# Designing an antibody Fv against a FeoB-type G domain

The target is a bacterial FeoB-type G domain-containing protein: MNIVLVGNPNVGKSVIFNALTGKYVTVSNYPGTTVEVAKGVGKFSGHTLSVIDTPGVNSLTAHSEDEKVTKDILSRSDISAIVQVADSKNMKRSLLLTLELMELNIPLVLNLK

The starting Fv, numbered sequentially along its heavy (H:) and light (L:) chains: VH: EVQLQESGAELMKPGASVKISCKATGYNITTRAIEWIKQRPGHSLEWIGEINASTGRTYYNEKVKGKVTFTADASSNTAYMQLSSLTSEDSAVYYCARKDDGFDYWGQGTTLTVSS VL: DIELTQSPATLSVTPGDSVSLSCRASQSIIAFLHWYQQKSHESPRLLIKYADDLLSGIPSRFSGSGSGTDFTLSINSVETEDFGVYFCQQTDFGYATFGGGTKLDIK

Here is the predicted structure of the unmutated complex.
């Protein structure tokens, strides 16, 4: 089961990542880039989760390297769900990203902080 | 039941091209990536690459770049791999597989023989 | 590039023996490792995902362990149907690498 974490910069996405993966984490550059991506493995109700923590982005327009990497990760066909970590104090920015994620037709869970 | 059915064995001349098909039944190929794997006699499995049939996105092993092209047809639930400029090094069994965490379902394999 | 080294290359055993097959990664792959069985003239079959998660329908005599760089496939009391070649595989952002395989032969 593959989970991808997405969110705006500085929304505390790493807290959710650590809660899902615990001690089995690595950070490496996304292939062909200098953009760091974290991935890890967690156990959940007798299942093994693969979790990818994408860079913080404000959109999926692919203007920045972080956005290009995030969009490329989200083009994978083996994603079970996207977990968006959102800041309730900046709903416009969060909802704009939410709308773009909804267009991907992948199960989406919104985690508000 | 999920099944992947590959096209039949091929005997080809050097320099030709071949297109191997992988027809899925029991699920929709747009929901899981299709993987392609090469196995030469007496050798290990060699990952060739992946296609996302929903987006058309492909990933290729650098060792086969320019040799291989993946396509998919969602309406026929079929993925394809084309090998070009065939040499004797391309003689192998070629598998397609579905990716769901690991490669959980495999085709029966397509034997390609390239001989003069 | 991540390399997977499997050892031994060949292991000859009698049915009823217990065995362990090794897979070592050239750098940490956490638990992104899968195990496959390939019997003669057959396609590979996925046995274990994420180092230790046994697939449904695979006999409980199979188990996996390890994380980081060192991984083990264990078969408790080998049966005649278990002879064949075993491969480990890692995945990284949609890319994959297979190990060289361990052949499990009858003694």
């Amino acid at each position: 089961m593959n989970i991808v974490l997405v969110g705006n910069p500085n929304v505390g996405k790493s807290v959710i990542f650590n809660a899902l993966t615990g001690k089995y984490v690595t950070v490496s550059n996304y292939p062909g880039t200098t953009v760091e991506v974290a991935k890890g493995v967690g156990k959940f109700s007798g299942h093994t989760l693969s979790v990818i923590d994408t860079p913080g982005v404000n959109s999926l327009t692919a203007h920045s390297e972080d956005e290009k990497v995030t969009k490329d990760i989200l083009s994978r066909s083996d994603i079970s769900a996207i977990v968006q970590v959102a800041d309730s104090k900046n709903m416009k920015r969060s909802l704009l990203l939410t709308l773009e994620l909804m267009e991907l037709n992948i199960p989406l869970v919104l985690n508000l902080k | 039941e999920v099944q992947l059915q590959e096209s039949g064995a091929e005997l080809m001349k050097p320099g030709a091209s071949v297109k191997i098909s992988c027809k899925a039944t029991g699920y929709n190929i747009t929901t899981r990536a299709i993987e392609w794997i090469k196995q030469r006699p007496g050798h290990s499995l060699e990952w060739i690459g992946e296609i996302n049939a929903s987006t058309g996105r492909t990933y290729y092993n650098e060792k086969v770049k320019g040799k291989v092209t993946f396509t998919a047809d969602a309406s026929s639930n079929t993925a394809y791999m084309q090998l070009s400029s065939l040499t004797s090094e391309d003689s192998a069994v070629y598998y397609c597989a579905r990716k769901d965490d690991g490669f959980d379902y495999w085709g029966q394999g397509t034997t390609l023989t390239v001989s003069s | 590039d991540i390399e997977l080294t499997q050892s031994p290359a060949t292991l000859s055993v009698t049915p009823g023996d217990s065995v362990s097959l090794s897979c070592r990664a050239s750098q940490s792959i956490i638990a992104f490792l899968h195990w496959y069985q390939q019997k003669s003239h057959e396609s590979p079959r996925l046995l274990i995902k994420y180092a230790d998660d046994l697939l449904s329908g695979i006999p409980s005599r199979f188990s996996g362990s390890g994380s980081g760089t060192d991984f083990t496939l264990s078969i408790n009391s080998v049966e005649t149907e278990d002879f064949g070649v075993y491969f480990c595989q890692q995945t990284d952002f949609g890319y994959a690498t297979f190990g060289g395989g361990t052949k499990l032969d009858i003694k």

Every structure and outcome here is a computational prediction, and none comes from an experiment.

## 1. L:A31L

In CDR-L1, L:Ala31 only grazes the target's Val41 (target residues carry no prefix). What does a longer hydrophobic side chain do here?

Prediction: Computed binding goes up. L:Leu31 packs against both Tyr24 and Val41, probably covering nonpolar surface that alanine leaves exposed. This design becomes the reference, the running best on which the next substitutions are made.

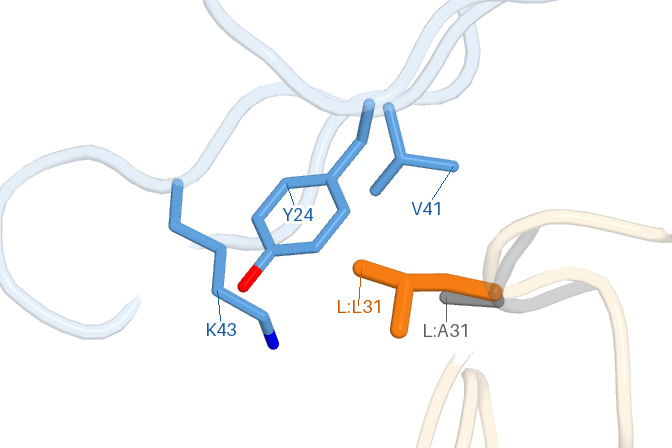
L:A31L beside Tyr24, Val41 and Lys43, with the old side chain in gray, the new one in orange and target residues in blue. Here and below, any dashes link polar atoms that lie close in one sampled model; the description keeps to bonds found in a majority of the models.

## 2. H:Y59W

H:Tyr59, in CDR-H2, makes only glancing contact with Tyr30, Asp72 and Arg76. How does tryptophan compare?

Prediction: The substitution is predicted to boost binding. H:Trp59 hydrogen-bonds to Asp72 and packs against Asp72, Ser75 and Arg76. Elsewhere, H:Glu50 gains a salt bridge with Arg76, L:Phe93 a backbone hydrogen bond to it, and H:Lys99 a contact with Asp78. The larger ring, with its NH donor, seems to settle the binder against this helix and the loop after it. The reference now includes H:Trp59.

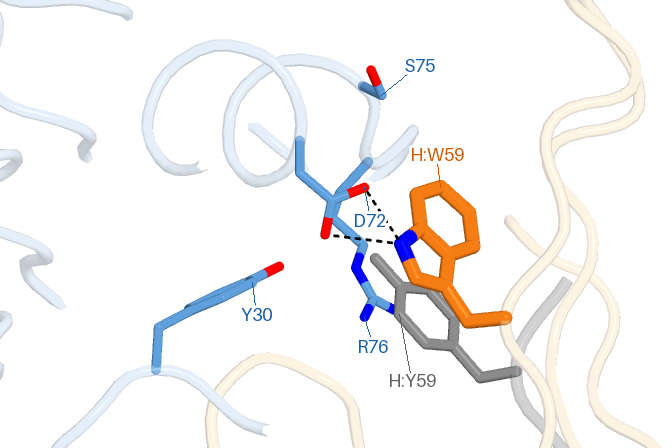
H:Y59W with Tyr30, Asp72, Ser75 and Arg76.

## 3. L:T91L

L:Thr91 of CDR-L3 lies just within reach of Lys39. Does leucine make a difference?

Prediction: Predicted affinity is essentially unchanged. L:Leu91 also only brushes Lys39, so the added bulk apparently finds nothing to cover. The reference keeps threonine.

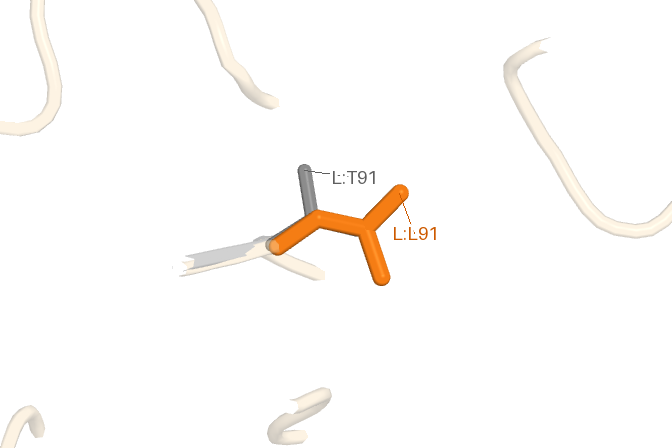
L:T91L, with no target residue close enough to be drawn.

## 4. H:R57Y + L:F93S

H:Arg57, in CDR-H2, forms a salt bridge with Asp72. L:Phe93, in CDR-L3, packs against Tyr30, Pro31, Val37, Lys39 and Ile52, besides its backbone hydrogen bond to Arg76. What happens when both are replaced?

Prediction: The design is far less likely to bind, by the model, and is set aside. H:Tyr57 rests against Ser75 with no salt bridge, while L:Ser93 merely skims Tyr30, Pro31, Lys39 and Ile52. Stripping a ring from a largely hydrophobic patch is a plausible cause, though this pair alone cannot separate the substitutions.

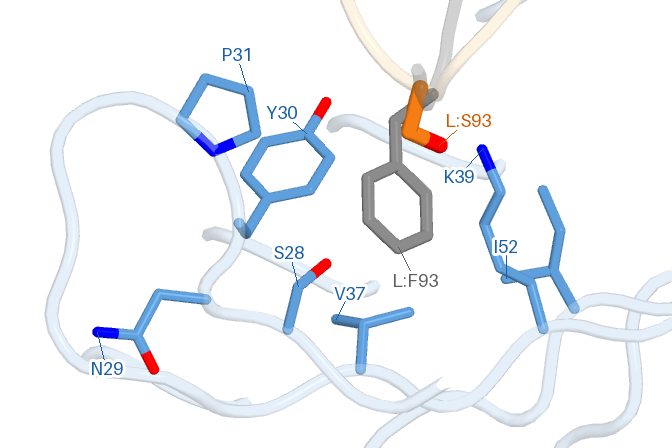
L:F93S with Tyr30, Pro31, Val37, Lys39 and Ile52.

## 5. L:I30L

L:Ile30, in CDR-L1, lies against Tyr24, Val25, Thr26 and Gly40. Does it matter if leucine, its isomer, takes its place?

Prediction: Computed binding goes down, so isoleucine stays. L:Leu30 keeps Tyr24, Val25 and Thr26 but loses Gly40, and H:Lys99 parts from Asp78. Moving the side chain's branch point may spoil the fit against these strands.

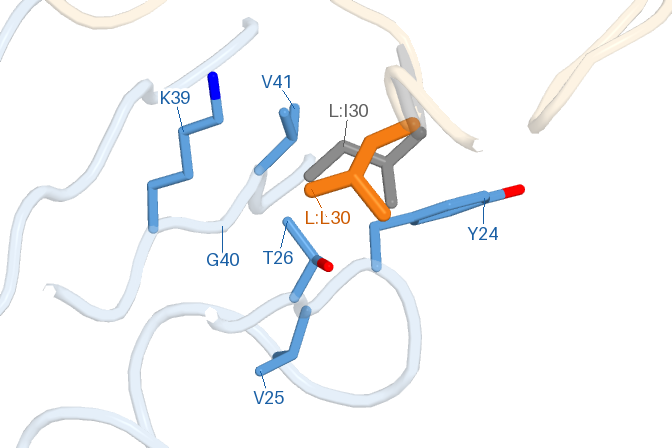
L:I30L with Tyr24, Val25, Thr26 and Gly40.

## 6. L:I30S

How does a small, polar serine fare in place of L:Ile30, against the same stretch from Tyr24 to Thr26, and Gly40?

Prediction: The predicted effect is negative, and the reference stands. L:Ser30 hydrogen-bonds to the Tyr24 backbone and packs on Val25 and Thr26. L:Tyr50 gains Val41 and L:Thr91 a backbone hydrogen bond to Lys39, but L:Phe32 loses Ser50 and H:Lys99 loses Asp78. The new hydrogen bonds may not repay the cost of taking a hydroxyl out of water.

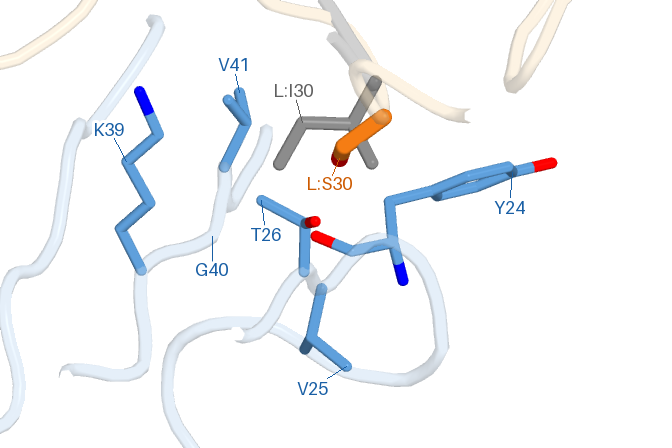
L:I30S with Tyr24, Val25, Thr26 and Gly40.

## 7. H:R57K

H:Arg57 pairs its positive charge with Asp72. What changes if lysine supplies the charge?

Prediction: Computed binding holds steady. H:Lys57 forms the same salt bridge, which suggests that arginine's particular shape is not needed. Arginine remains in the reference.

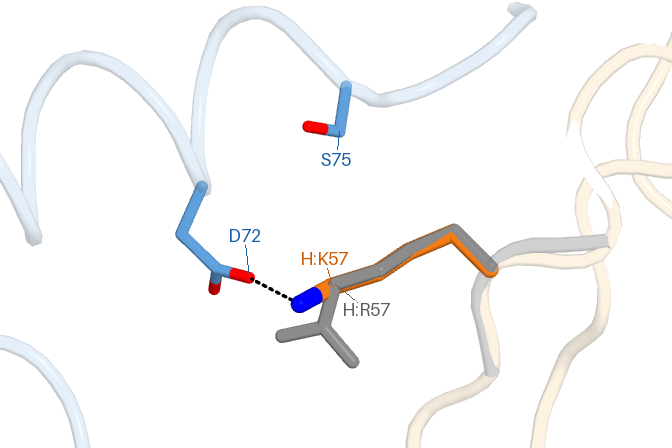
H:R57K with Asp72 and Ser75.

## 8. H:W59Y + L:Y95S

H:Trp59 hydrogen-bonds to Asp72 and packs on Asp72, Ser75 and Arg76, while L:Tyr95 of CDR-L3 lies against Pro31. What follows from making both smaller?

Prediction: Predicted affinity is much lower, and neither substitution is kept. H:Tyr59 retains the hydrogen bond without the packing, and L:Ser95 has no stable contact with the target. The salt bridge from H:Glu50 to Arg76 disappears, as do the contacts of H:Lys99 with Asp78 and L:Phe32 with Ser50. Design 2 suggests that losing tryptophan explains part of the drop; uncovering Pro31 may add to it.

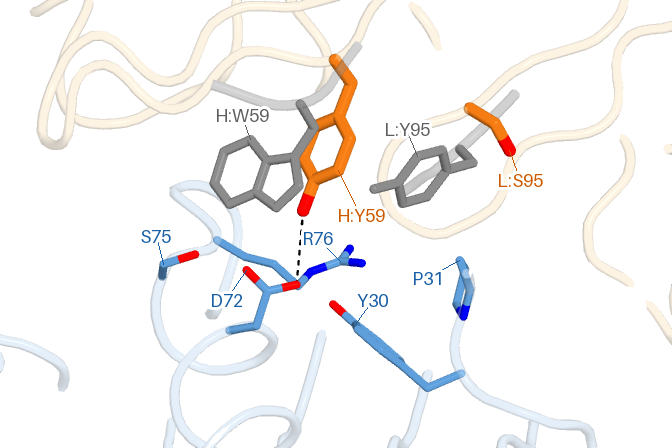
H:W59Y + L:Y95S with Tyr30, Pro31, Asp72, Ser75 and Arg76.

## 9. L:I30V + L:Y95L

L:Ile30 touches Tyr24, Val25, Thr26 and Gly40, and L:Tyr95 touches Pro31. What if both shrink but remain hydrophobic?

Prediction: The pair is predicted to diminish binding and is not carried forward. L:Val30 holds Tyr24 and Thr26 but lets go of Val25 and Gly40. L:Leu95 still packs on Pro31, while L:Phe32 loses Ser50. Looser packing around CDR-L1 could be responsible, but so could the missing ring at L:95.

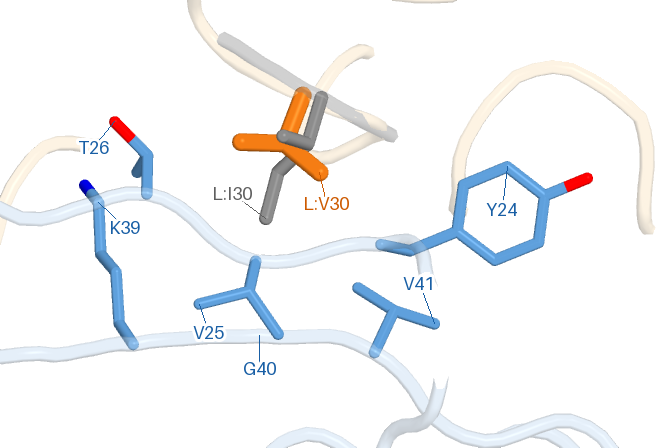
L:I30V with Tyr24, Val25, Thr26 and Gly40.

## 10. L:I30A + L:F32Y

Close to L:Ile30 and its contacts with Tyr24, Val25, Thr26 and Gly40, L:Phe32 lies across Lys39, Gly40, Val41 and Ser50. What comes of trimming the first and adding a hydroxyl to the second?

Prediction: The design is more likely to bind, by the model, and becomes the reference. L:Ala30 packs only on Val25 and Thr26. L:Tyr32 keeps the ring's contacts and adds hydrogen bonds to Ser50 and the Gly40 backbone. Backbone hydrogen bonds also form from L:Ser28 to Thr26 and from L:Thr91 to Lys39, and L:Tyr50 reaches Val41, although H:Lys99 loses its packing on Asp78.

A hydroxyl with polar partners within reach is an appealing explanation, and alanine may give the loop room to settle. Neither substitution is tested alone, so the credit belongs to the pair.

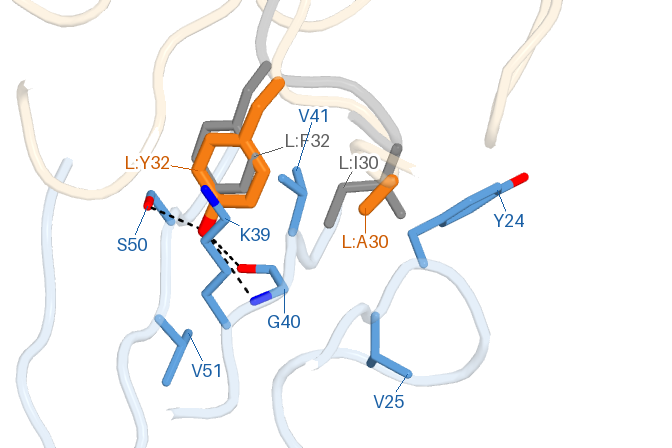
L:I30A + L:F32Y with Tyr24, Val25, Lys39, Gly40, Val41 and Ser50.

## 11. H:N52D + L:F93P

H:Asn52, in CDR-H2, hydrogen-bonds to the Ser75 backbone and packs on Ser77. L:Phe93 covers Tyr30, Pro31, Val37, Lys39 and Ile52, and bonds to Arg76. How do aspartate and proline fare?

Prediction: Computed binding falls sharply, leaving the reference as it is. H:Asp52 bonds to the Ser77 backbone instead, and L:Pro93 packs only on Arg76. Hydrogen bonds from H:Ala33 to Ser77 and from H:Trp59 to Asp72 are lost, along with the packing of H:Glu50 on Arg76. Both substitutions could contribute: proline vacates the hydrophobic patch and has no backbone NH, and aspartate lacks asparagine's side-chain donor.

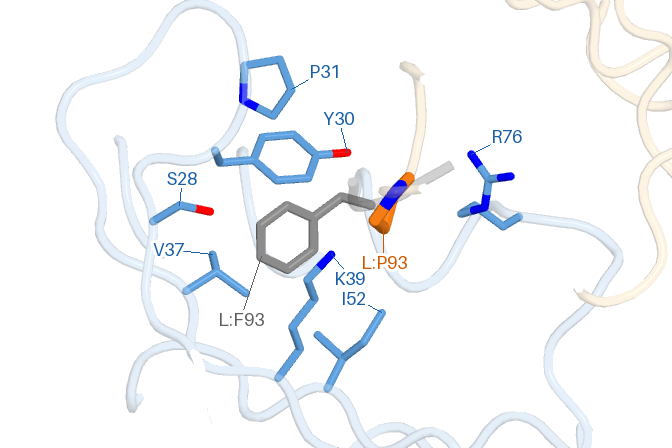
L:F93P with Tyr30, Pro31, Val37, Lys39, Ile52 and Arg76.

## 12. L:D52S

L:Asp52, in CDR-L2, makes a salt bridge with Lys43. What is the effect of a neutral serine?

Prediction: The predicted effect is negligible. L:Ser52 hydrogen-bonds to Lys43, and L:Tyr50 gains a backbone hydrogen bond to the same residue. These bonds may make up for the lost charge pair. The reference retains aspartate.

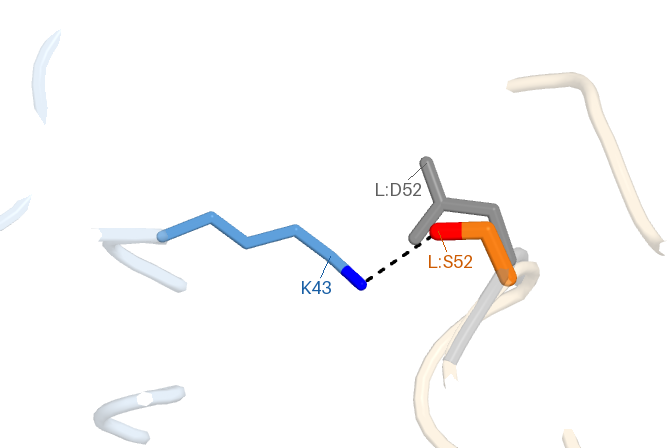
L:D52S with Lys43.

## 13. H:N52D + H:W59Y

H:Asn52 contacts the Ser75 backbone and Ser77, while H:Trp59 bonds to Asp72 and packs on Ser75 and Arg76. What happens when these CDR-H2 substitutions are combined?

Prediction: Predicted affinity is lower, so both are dropped. H:Asp52 hydrogen-bonds to the side chain and backbone of Ser77, and H:Tyr59 packs on Pro31 instead of the helix. H:Glu50 loses its hold on Arg76, and H:Ala33 its bond to Ser77. The light chain gains contacts, L:Ala30 with Tyr24, L:Tyr32 with Thr26 and L:Asp92 with Ser28, but these apparently do not compensate. The result fits design 2's preference for tryptophan and leaves aspartate's share uncertain.

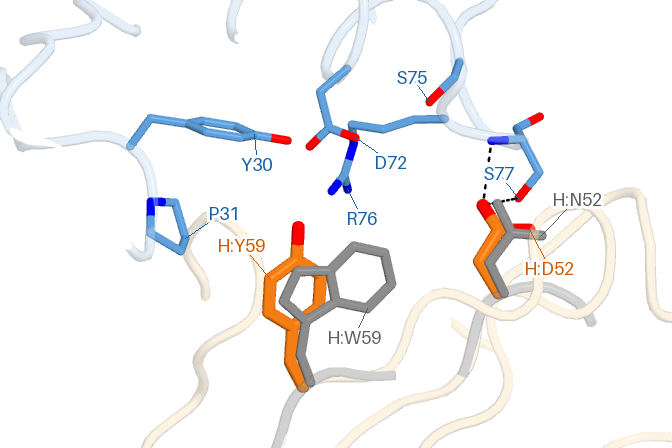
H:N52D + H:W59Y with Pro31, Asp72, Ser75, Arg76 and Ser77, the old binder laid onto the new pose.

## 14. H:D101S

H:Asp101, in CDR-H3, hydrogen-bonds to the backbone of Met1. How does the design respond to serine?

Prediction: The design is about as likely to bind as before, by the model. H:Ser101 loses that bond and only grazes Asn2, which suggests that the contact with the end of the target chain is worth little. The reference is unchanged.

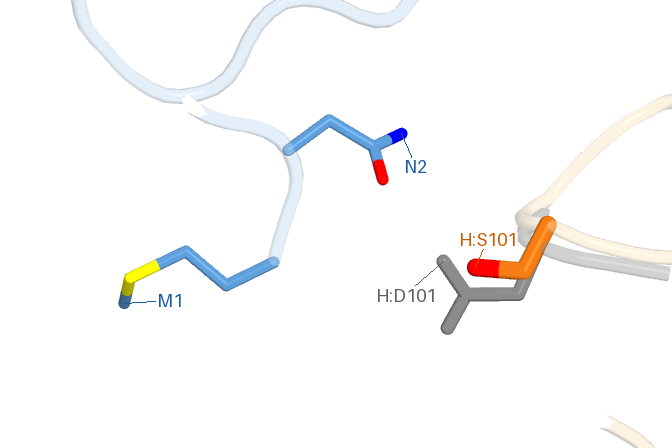
H:D101S with Met1 and Asn2.

## 15. L:F93Y

L:Phe93 sits among Tyr30, Pro31, Val37, Lys39 and Ile52, with a backbone bond to Arg76. What does adding a hydroxyl to this ring do?

Prediction: Computed binding goes down, and phenylalanine stays. L:Tyr93 packs on Tyr30, Ile73 and Arg76, giving up the rest of the patch. H:Trp59 loses its bond to Asp72 and its contact with Ser75, and H:Glu50 no longer packs on Arg76. The patch probably has no room or partner for a hydroxyl, so the ring shifts and disturbs its neighbours.

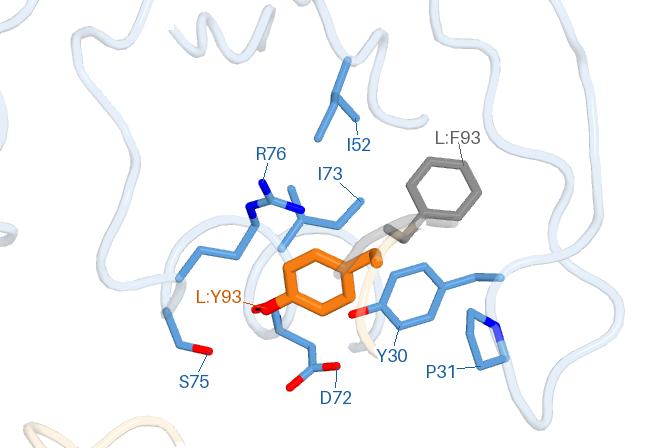
L:F93Y with Tyr30, Pro31, Ile52, Ile73 and Arg76.

## 16. L:L31A

L:Leu31 packs on Tyr24 and Val41. What does a return to alanine do in the current reference?

Prediction: Predicted affinity stays about level, and leucine is retained. L:Ala31 now packs on both residues itself, though L:Ser28 loses its backbone bond to Thr26. Perhaps CDR-L1 sits closer since design 10, making the extra length less useful than in design 1.

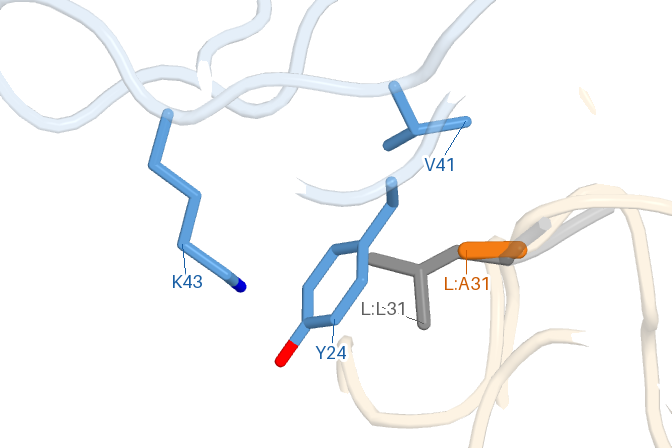
L:L31A with Tyr24, Val41 and Lys43.

## 17. H:R57Y

H:Arg57 still forms its salt bridge with Asp72. What does tyrosine do here on its own?

Prediction: Computed binding shows no clear change, and arginine is kept. H:Tyr57 trades the salt bridge for packing on Ser75, so the charge appears dispensable. This points to L:F93S as the main cause of the large drop in design 4, although the reference has changed since then.

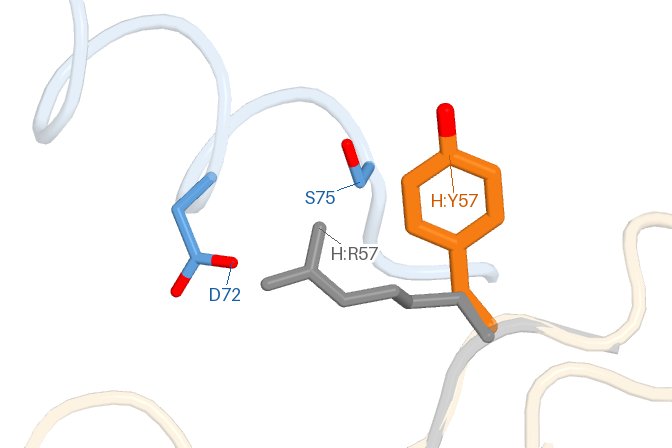
H:R57Y with Asp72 and Ser75.

## What the predictions favor for this target

The best design overall is design 10, which carries H:Y59W + L:I30A + L:A31L + L:F32Y. Its predicted affinity is far higher than that of the starting Fv, and its interface is modelled with confidence.

Its sequence: VH: EVQLQESGAELMKPGASVKISCKATGYNITTRAIEWIKQRPGHSLEWIGEINASTGRTWYNEKVKGKVTFTADASSNTAYMQLSSLTSEDSAVYYCARKDDGFDYWGQGTTLTVSS VL: DIELTQSPATLSVTPGDSVSLSCRASQSIALYLHWYQQKSHESPRLLIKYADDLLSGIPSRFSGSGSGTDFTLSINSVETEDFGVYFCQQTDFGYATFGGGTKLDIK

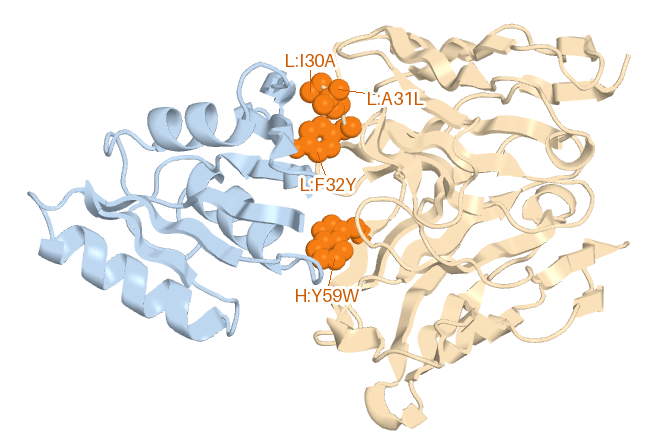
The whole final complex, with the target in pale blue, the binder in pale orange and the side chains that differ from the start as orange spheres.

The predictions favor aromatic side chains matched to their surroundings. The patch formed by Tyr30, Pro31, Val37, Lys39 and Ile52 prefers phenylalanine at L:93. The surface from Asp72 to Arg76 prefers tryptophan at H:59, which both packs and donates a hydrogen bond, with H:Glu50 pairing with Arg76 alongside. The strands bearing Gly40 and Ser50 suit tyrosine at L:32, a gain seen together with alanine at L:30. Next door, Tyr24 and Val41 take a nonpolar residue at L:31, with leucine's advantage depending on its neighbours.

Charge seems optional at H:57, L:52 and H:101, each changed singly with little predicted effect, and leucine at L:91 adds nothing evident.

The predictions argue against tyrosine at L:93, against shrinking H:Trp59, and against leucine or serine at L:30 beside L:Phe32. Serine or proline at L:93, valine at L:30, aspartate at H:52 and loss of the L:Tyr95 ring also look best avoided, though each appears only in a paired substitution.